# Fitting an antibody to an acidic surface on a DUF2513 protein

Charged groups give up water reluctantly, so an acidic surface asks a binder to replace that water with well-placed partners while covering any nonpolar patches nearby. That was the problem on this DUF2513 domain-containing protein from Paracoccus aminophilus. Every structure and outcome here was computed, and nothing was measured.

Target sequence: MKLDMELVRDILLWIEENQVTPRAEIDDIPIAGKTDVEIGYHVALLCQAGFLDASLEEVTGTDGEDYLIYTVRTIWMTGHDLLDNLRSKSALDEAVALAASAGKGGLISVYKALQDSAVAAMIAYAAARIRGT

Starting antibody Fv: VH: QVQLVESGAEVKKPGSSVKVSCKASGGTSSSNVLSWVRQAPGQGPEWMGGIHLTYKAAKYAPKFQGRVTITADDFAGTVYMELSSLRSEDTAMYYCAKRESPSIYRGIAVWGKGTTVTVSS VL: QSVLTQPPSVSAAPGQKVTISCSGSSSNKSISYVSWYQQLPGTAPKLLIYDDDERLSGIPDRFSGSKSGTSATLGITGLQTGDEADYYCGTSLPSPFGGWVFGGGTKLTVL

This is the structural model for those sequences.
């Protein structure tokens, strides 16, 4: 299953909007146009990468297949930072492109690249102000 | 408001099986997990197991592992609980139950009306 | 498996306060997120309190919950004759399936 950075953003946005109490647990994140399997896969990636605090549970379906289901408790500080980076259209477009080239294990790599781009933009802005003075 | 309705009361002989159904009606949201809880006369509720409706994956309390099977039929819109090798101590009120959805509460907010299963000779 | 222990009965006069305790199977064992249920005769359990101390919408504020690391307490003030019921505590694992465990119940009599 491919890393979908729009889905990553939408999952984090949904949790941010719908976790109305600090103790709330979330086991159902409805995202339009996405299957529950796609959503669960990305929740698991977010948890494994240290962006979400969640319990992941392996279960066997009546079809004999194994599934990984989730109970989300909170977004970690790094997860809020990732979400903030993904709010801009240009950063989201960069994240989508990075995910397409980096392959399936690349969520942490995409995040680090977005951070590096933000730092480079701040350095370029500061340098431009110094020269324009 | 979500309502849960179990199938009608049943009387069974020892050693047989019972299959109880549950349908949901009304309401605008519900948890992806439906649980079965029973309550024998004069006793507290007892969680038997639950099913995740998306994956059709079930988990059972250790006491019932091997005797209980929980399934869902999306075509019929129904969840089933089957309890086998019935004994007189299985005489109880049986409820289907769920949290609100999203499951932001650690409590069972939605209970069916319950159905009686009586096991007697 | 864990058992939640409750007193079998409590009683008080109308207008008074009662508390109902709930403790884990070992005397000093912490209990996880506690919920409280009221069961009137012939009806299904009704959720009153979730997550230790949060009232479900529509529950009067004379019902309250609290928890220490070893036990939980349901408090009911301004007792009314309609409060006469069985009360259960429950706890769950942090899992979508819940893994619910309930107490044996406390019968509240309003004298």
């Amino acid at each position: 299953m491919k890393l979908d950075m729009e889905l990553v953003r939408d999952i984090l946005l949904w949790i941010e909007e719908n976790q109305v109490t600090p103790r709330a647990e979330i086991d159902d994140i409805p995202i339009a146009g996405k299957t529950d399997v796609e959503i669960g896969y990305h929740v698991a990636l977010l948890c494994q990468a240290g962006f979400l605090d969640a319990s992941l549970e392996e279960v066997t379906g009546t079809d004999g297949e194994d599934y990984l289901i989730y109970t989300v408790r909170t977004i970690w500080m790094t997860g809020h930072d990732l979400l903030d980076n993904l709010r801009s259209k240009s950063a989201l477009d960069e994240a989508v492109a990075l995910a397409a080239s980096a392959g399936k294990g690349g969520l942490i790599s995409v995040y680090k690249a977005l951070q590096d781009s933000a730092v480079a933009a701040m350095i370029a802005y500061a340098a431009a102000r110094i020269r324009g003075t | 408001q979500v309502q849960l309705v179990e199938s009608g009361a049943e009387v069974k002989k020892p050693g047989s099986s019972v299959k109880v159904s549950c349908k949901a009606s009304g309401g605008t949201s519900s948890s992806n997990v439906l649980s079965w809880v029973r309550q024998a006369p004069g006793q507290g509720p007892e969680w038997m197991g639950g099913i995740h409706l998306t994956y059709k994956a079930a988990k059972y309390a250790p006491k019932f592992q091997g005797r209980v099977t929980i399934t869902a039929d999306d075509f019929a819109g129904t969840v089933y609980m089957e309890l086998s090798s019935l004994r007189s101590e299985d005489t109880a009120m049986y409820y289907c139950a769920k949290r609100e959805s999203p499951s932001i509460y650690r409590g069972i907010a939605v209970w069916g009306k319950g159905t009686t299963v009586t096991v007697s000779s | 498996q864990s058992v939640l222990t409750q007193p079998p009965s409590v009683s008080a006069a109308p207008g008074q306060k009662v508390t109902i305790s709930c403790s884990g199977s070992s005397s000093n064992k912490s209990i996880s997120y506690v919920s409280w249920y009221q069961q009137l005769p012939g009806t299904a359990p009704k959720l009153l309190i979730y997550d230790d101390d949060e009232r479900l919408s529509g529950i009067p504020d004379r019902f309250s919950g609290s928890k220490s690391g070893t036990s939980a307490t349901l408090g009911i003030t301004g007792l009314q004759t309609g409060d006469e019921a069985d009360y259960y505590c429950g706890t769950s694992l942090p899992s979508p399936f819940g893994g619910w465990v309930f107490g044996g119940g406390t019968k509240l009599t309003v004298l």

The site included a loop carrying R23, E25, D27 and D28, helices bearing W14 and D36, and strands presenting E57, V59, Y67 and I69. Numbering is sequential along each chain, not an antibody scheme. Binder residues are marked HC (heavy chain) or LC (light chain), and unmarked residues are the target's. Each trial was compared with the parent, the best design up to then.

## Trial 1: HC 59 and LC 52, 53, 95

The swaps were HC K to S at position 59, and LC D to K at 52, D to Y at 53 and S to I at 95. HC K59 had formed a salt bridge with E57, which LC S95 hydrogen-bonded. LC D53 had paired with R23, which LC D52 grazed.

Predicted affinity fell, and no reliable pose emerged. Removing partners from both E57 and R23 was a plausible cause.

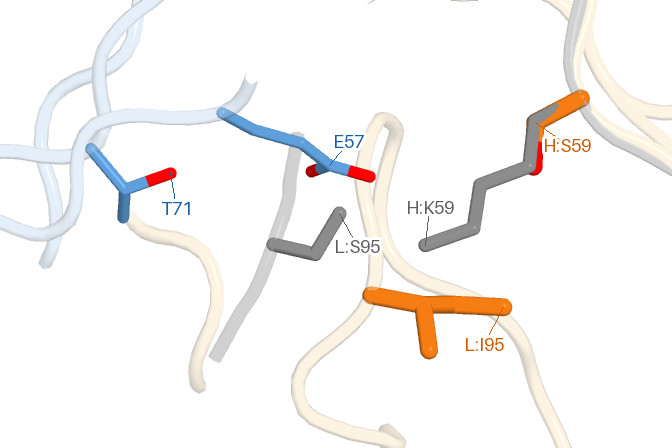
LC S to I at 95 and HC K to S at 59, overlaid on the parent's pose near E57 and T71, with old side chains gray, new ones orange and target residues blue. Throughout, dashed lines are the polar contacts of just the one model drawn; the description keeps to bonds found in a majority of the models.

## Trial 2: HC 57, 106 and LC 53, 95

This trial combined HC A to F at position 57 and R to L at 106 with LC D to I at 53 and S to T at 95. HC A57 had touched V59, and HC R106 had bound E25 and the R23 backbone. LC D53 and LC S95 had held R23 and E57, respectively.

The result was a fall in predicted affinity, with docking uncertain. Nonpolar replacements could not have sustained either salt bridge, though no swap was isolated.

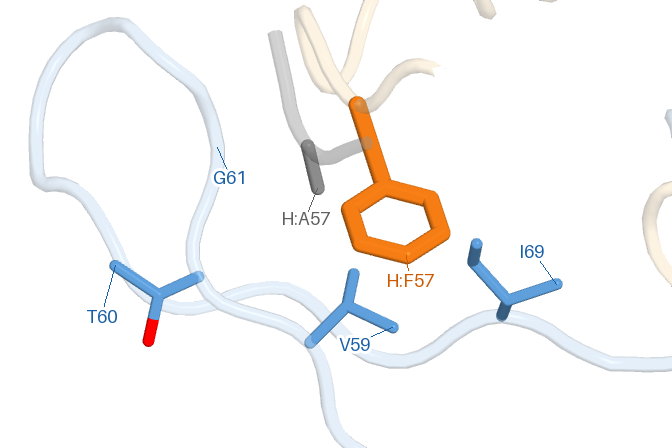
HC A to F at 57, near V59, T60, G61 and I69.

## Trial 3: HC 106 and LC 97

HC R to Y at position 106 came with LC F to V at 97. The arginine had engaged R23 and E25, while the phenylalanine had rested against E57, V59 and I69.

Predicted affinity dropped, leaving no dependable pose. Lost charge, reduced nonpolar cover or both may have mattered.

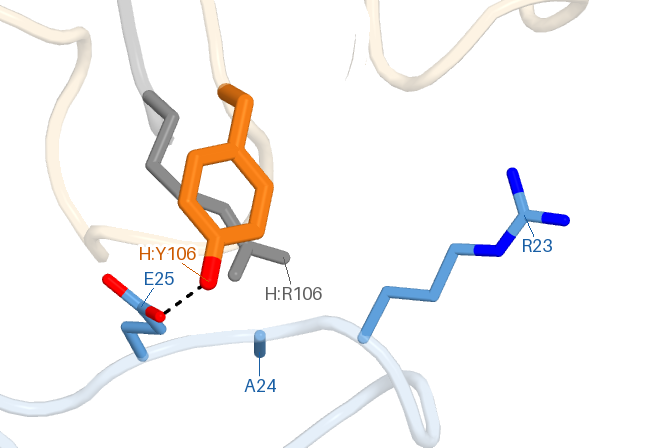
HC R to Y at 106, beside R23, A24 and E25.

## Trial 4: HC 55, 57 and LC 52, 94

The HC took Y to D at position 55 and A to S at 57, and the LC took D to N at 52 and P to R at 94. HC Y55 had covered D36, Y67 and I69, and HC A57 had met V59. LC D52 and LC P94 had only brushed R23 and S55, respectively.

Predicted affinity fell, and the antibody could not be placed with confidence. One suspect was the acid replacing an aromatic ring near D36.

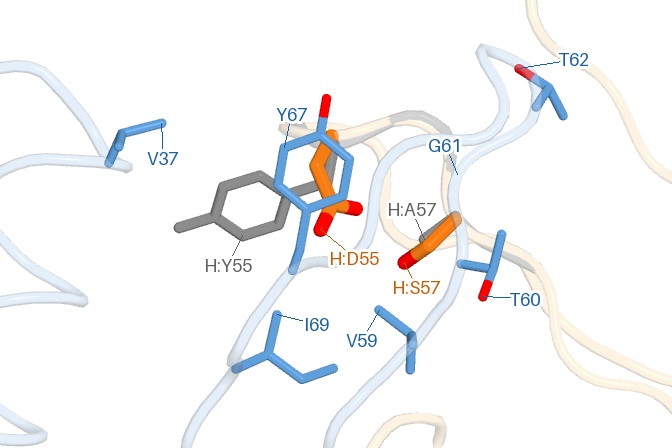
HC Y to D at 55 and A to S at 57, overlaid on the parent's pose near V59, Y67 and I69.

## Trial 5: LC 96

The lone swap was LC P to N at position 96, where proline had lain against I69 and Y70.

Predicted affinity rose, making this the parent. The asparagine hydrogen-bonded to T71 and the I69 backbone, and its own backbone bonded to E57. HC R99 and HC S103 also gained polar contacts with the acidic loop. The benefit in this setting may therefore have come from local bonds or a wider adjustment of the fit.

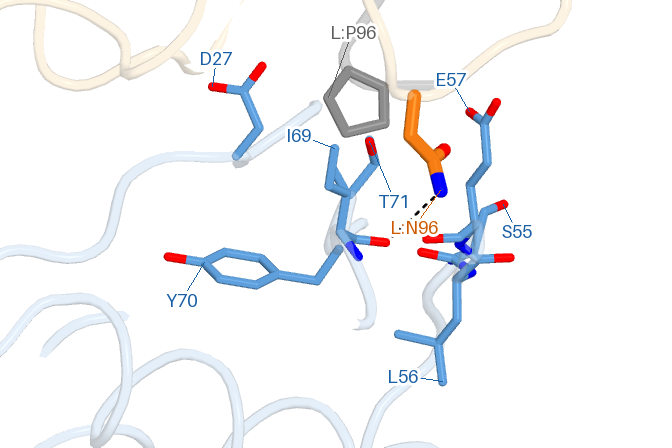
LC P to N at 96, among S55, E57, I69 and T71.

## Trial 6: HC 104 and LC 96

HC I to Y at position 104 accompanied LC N to L at 96. The isoleucine had touched N18, A24 and I26 and shared a backbone hydrogen bond with E25. The asparagine had bonded to E57, I69 and T71.

Predicted affinity went down. The leucine lay along the strands without the bonds to I69 and T71. The tyrosine touched V20 and A24 but lost the E25 bond, and HC P102 left W14, suggesting a displaced loop. Either swap could have contributed.

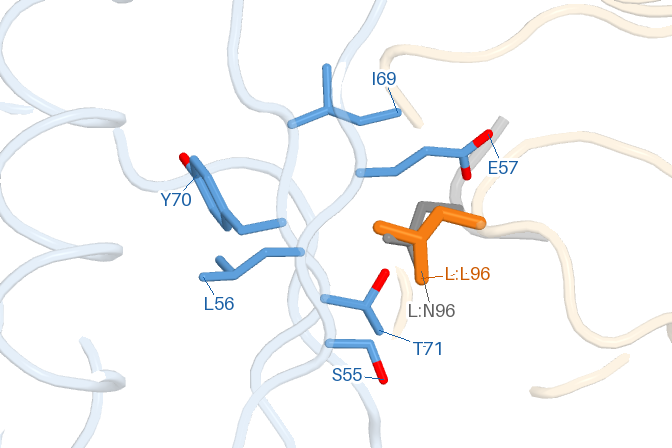
LC N to L at 96, beside E57, I69 and T71.

## Trial 7: HC 106 and LC 97

Here HC R to K at position 106 joined LC F to H at 97. The arginine had bound E25 and the R23 backbone, and the phenylalanine had covered V59 and I69.

Predicted affinity fell steeply, with no trustworthy pose. Lysine kept the charge but lacked arginine's spread of hydrogen-bond donors, while histidine made a nonpolar contact more polar. Their effects could not be separated.

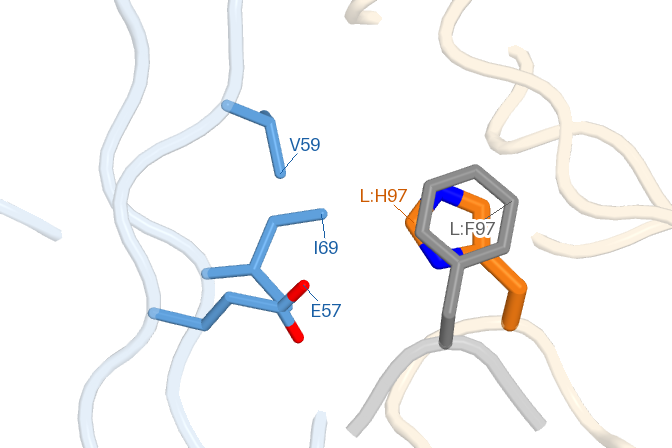
LC F to H at 97, near E57, V59 and I69.

## Trial 8: HC 55, 99 and LC 33, 52

The swaps were HC Y to V at position 55 and R to H at 99, plus LC Y to E at 33 and D to Q at 52. HC Y55 had contacted Y67 and I69, and HC R99 had formed salt bridges with E25 and D27. LC Y33 had leaned on R23, which LC D52 skimmed.

A large fall in predicted affinity followed, and the pose was unresolved. Losing aromatic contacts along with the arginine's charge probably removed too much support.

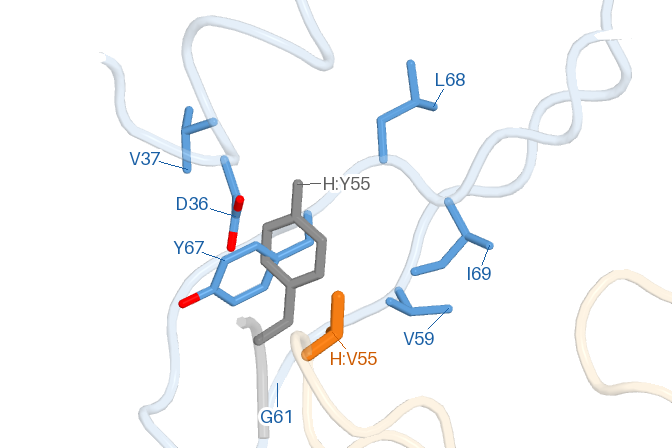
HC Y to V at 55, near D36, Y67 and I69.

## Trial 9: HC 103

HC S to I at position 103 replaced a serine that had hydrogen-bonded to D27 through side chain and backbone.

Predicted affinity rose, and the swap was carried forward. The isoleucine nestled against W14, N18 and I26, while HC S101 and the HC P102 backbone took over bonding to D27. The loop apparently gained nonpolar contact without leaving the acid unpartnered.

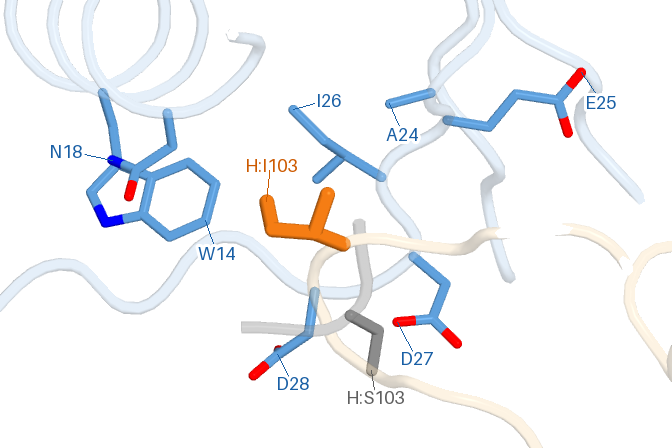
HC S to I at 103, among W14, N18, I26 and D27.

## Trial 10: HC 55

HC Y to S at position 55 exchanged the ring that had spanned D36, Y67 and I69.

This lowered predicted affinity. Serine reached only Y67, and LC N96 lost a hydrogen bond to E57. The small side chain probably left too much surface uncovered.

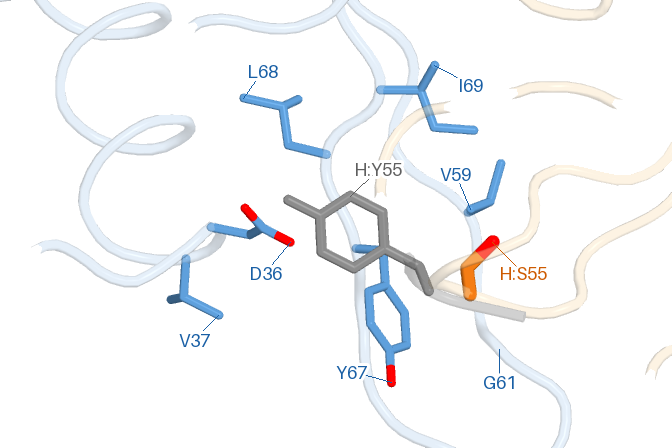
HC Y to S at 55, beside D36, Y67 and I69.

## Trial 11: LC 53

The swap was LC D to N at position 53, the site of a salt bridge with R23.

Predicted affinity fell. Asparagine still hydrogen-bonded to R23, and LC D52 picked up a salt bridge, but R23 now lay near the like charge of HC R106. Since the shape scarcely changed, the missing negative charge was the likely cause.

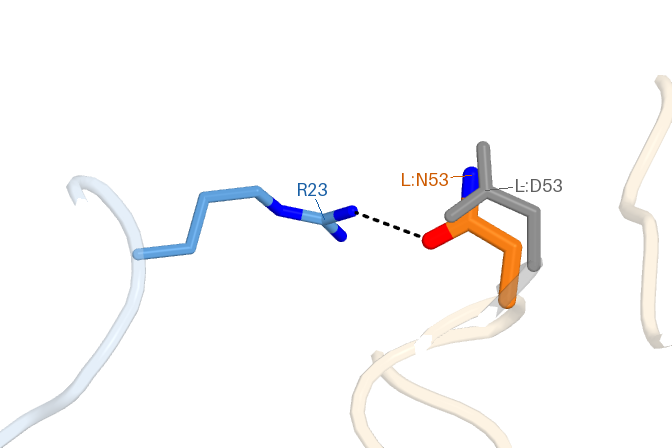
LC D to N at 53, facing R23.

## Trial 12: HC 29, 54

The HC received S to F at position 29 and T to K at 54. The serine had made no lasting target contact, and the threonine had just grazed D36.

Predicted affinity climbed, and both swaps entered the parent. The lysine formed salt bridges with D28 and D36, HC N32 gained a bond to D27, and the phenylalanine found no steady partner. Charge pairing was the likelier explanation, although the lysine was never tested alone.

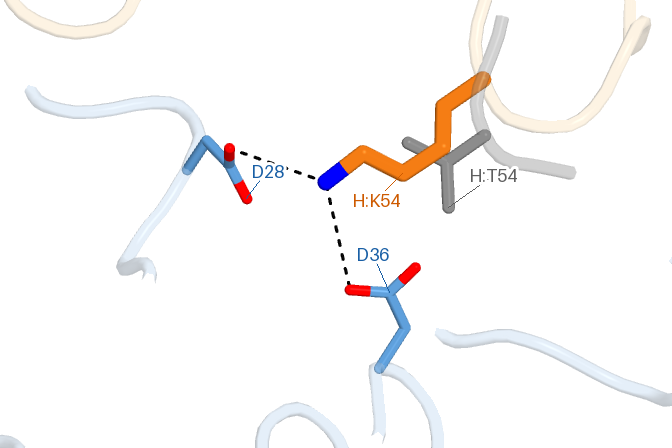
HC T to K at 54, near D28 and D36.

## Trial 13: LC 96

LC N to D at position 96 altered a residue that by then touched I69 and hydrogen-bonded to T71.

Predicted affinity held roughly level, so the parent stayed. The aspartate made no persistent contact, suggesting that the asparagine's bonds were worth little in this parent.

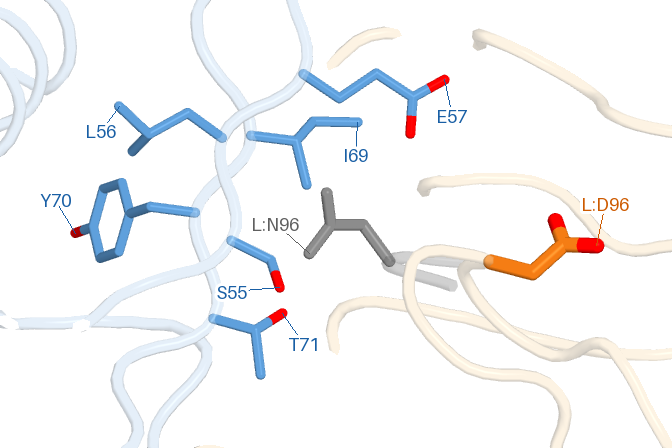
LC N to D at 96, near E57, I69 and T71.

## Trial 14: LC 96, 98

LC N to P at position 96 was paired with G to S at 98. The asparagine had contacted I69 and T71, while the glycine had no regular partner.

Predicted affinity was essentially unchanged, and neither swap was kept. Proline lay across S55 to E57 and I69 to T71, LC S95 bonded to E57, and LC S98 made no steady contact. Broader packing may have offset the lost hydrogen bonds.

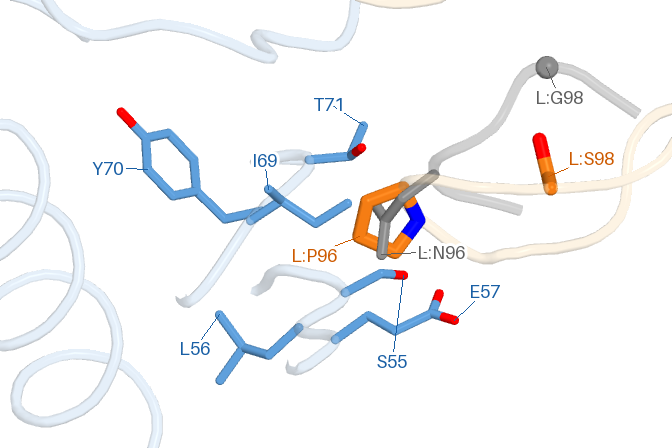
LC N to P at 96 and G to S at 98, near S55, E57, I69 and T71.

## Trial 15: HC 104 and LC 93, 96, 98

HC I to G at position 104 joined LC L to E at 93, N to P at 96 and G to S at 98. The isoleucine had touched E25 and D27, with a backbone bond to E25, and the asparagine had met I69 and T71. The other two had lacked stable contacts.

Predicted affinity rose, and all four swaps were kept. Glycine retained the backbone bond, HC R99 gained contacts with E25, and HC Y105 reached R23. Proline again lay across the strands, while LC E93 and LC S98 found no steady partners. Given trial 14, the gain probably involved HC G104 or LC E93, perhaps through glycine letting its loop settle.

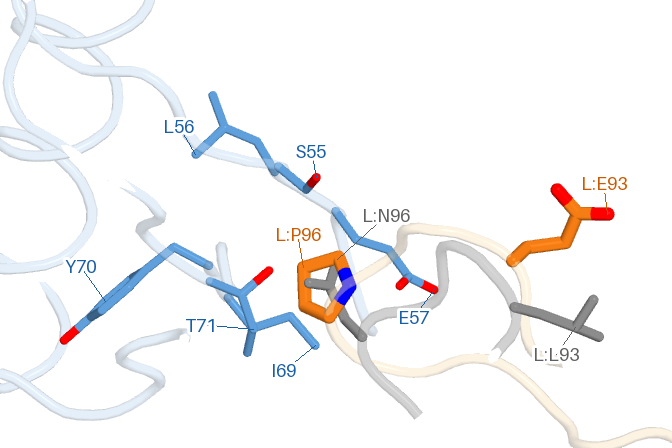
LC N to P at 96 and L to E at 93, near S55, E57, I69 and Y70.

## Trial 16: LC 53, 97

The LC took D to G at position 53 and F to I at 97. The aspartate had paired with R23, and the phenylalanine had touched I69 and bonded to E57 through its backbone.

Predicted affinity declined. Glycine lost hold of R23, while isoleucine kept I69 but not the E57 bond. The broken salt bridge echoed trial 11, though both swaps may have contributed.

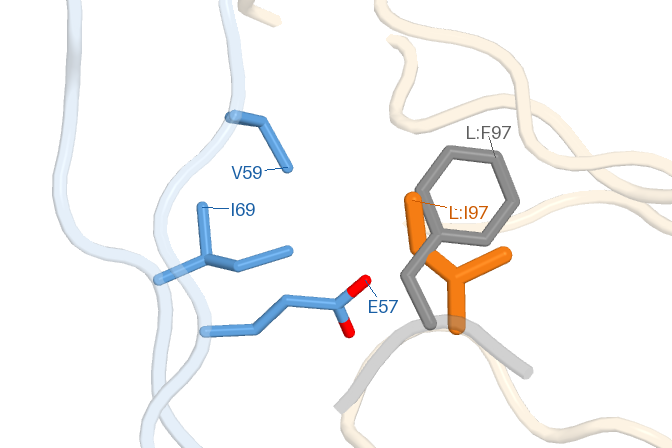
LC F to I at 97, beside E57, V59 and I69.

## Trial 17: HC 102

HC P to A at position 102 replaced a proline that had pressed against W14 and D28 and shared a backbone bond with D27.

Predicted affinity fell sharply. Alanine kept that bond but lost both packing contacts, and HC S101 released D27. The ring probably both filled space and held the loop in shape.

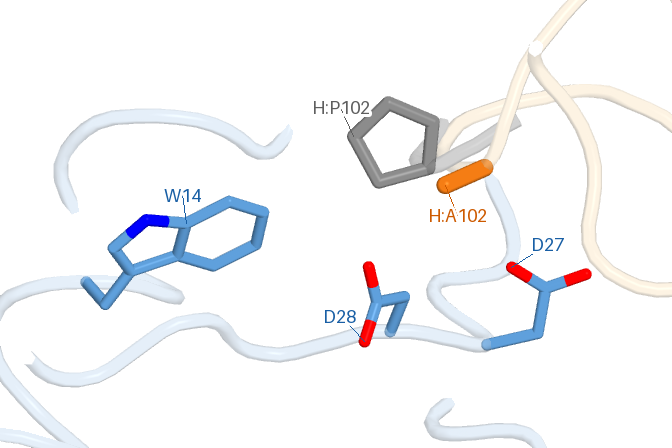
HC P to A at 102, among W14, D27 and D28.

## What the target wants from a binder

The best design came from trial 15, with predicted affinity far above the start and a confidently modelled interface. It carried HC F29, HC K54, HC I103, HC G104, LC E93 and LC S98, with proline restored at LC 96.

Final design: VH: QVQLVESGAEVKKPGSSVKVSCKASGGTFSSNVLSWVRQAPGQGPEWMGGIHLKYKAAKYAPKFQGRVTITADDFAGTVYMELSSLRSEDTAMYYCAKRESPIGYRGIAVWGKGTTVTVSS VL: QSVLTQPPSVSAAPGQKVTISCSGSSSNKSISYVSWYQQLPGTAPKLLIYDDDERLSGIPDRFSGSKSGTSATLGITGLQTGDEADYYCGTSEPSPFSGWVFGGGTKLTVL

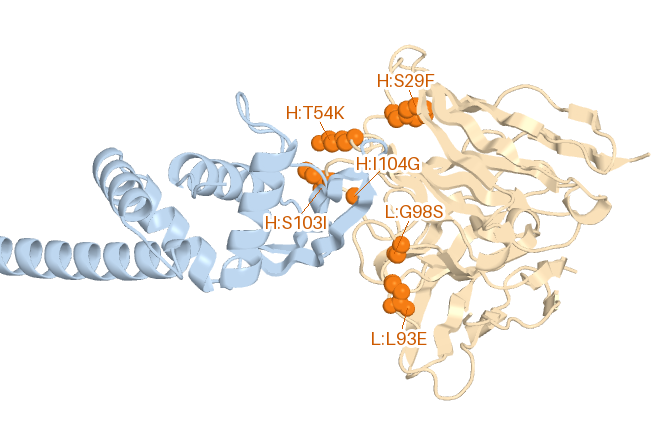
The final complex, with the target pale blue, the binder pale orange and side chains differing from the start as orange spheres.

Single swaps gave the clearest lessons. The predictions favored proline at HC 102 and a nonpolar side chain at HC 103 against W14, a large ring at HC 55 over Y67 and I69, and an acid at LC 53 facing R23.

Less directly, they favored positive charges opposite the target's acids: HC K54 at D28 and D36, HC K59 at E57, and HC R99 and HC R106 at E25. They also supported keeping LC F97 against I69. HC 104 seemed to need its backbone bond to E25 more than a side chain, while LC 96 tolerated proline, asparagine or aspartate in the later designs.

The changes to avoid, by these predictions, were shrinking the rings at HC 55 or HC 102, neutralizing LC 53, and stripping several charged or aromatic contacts at once.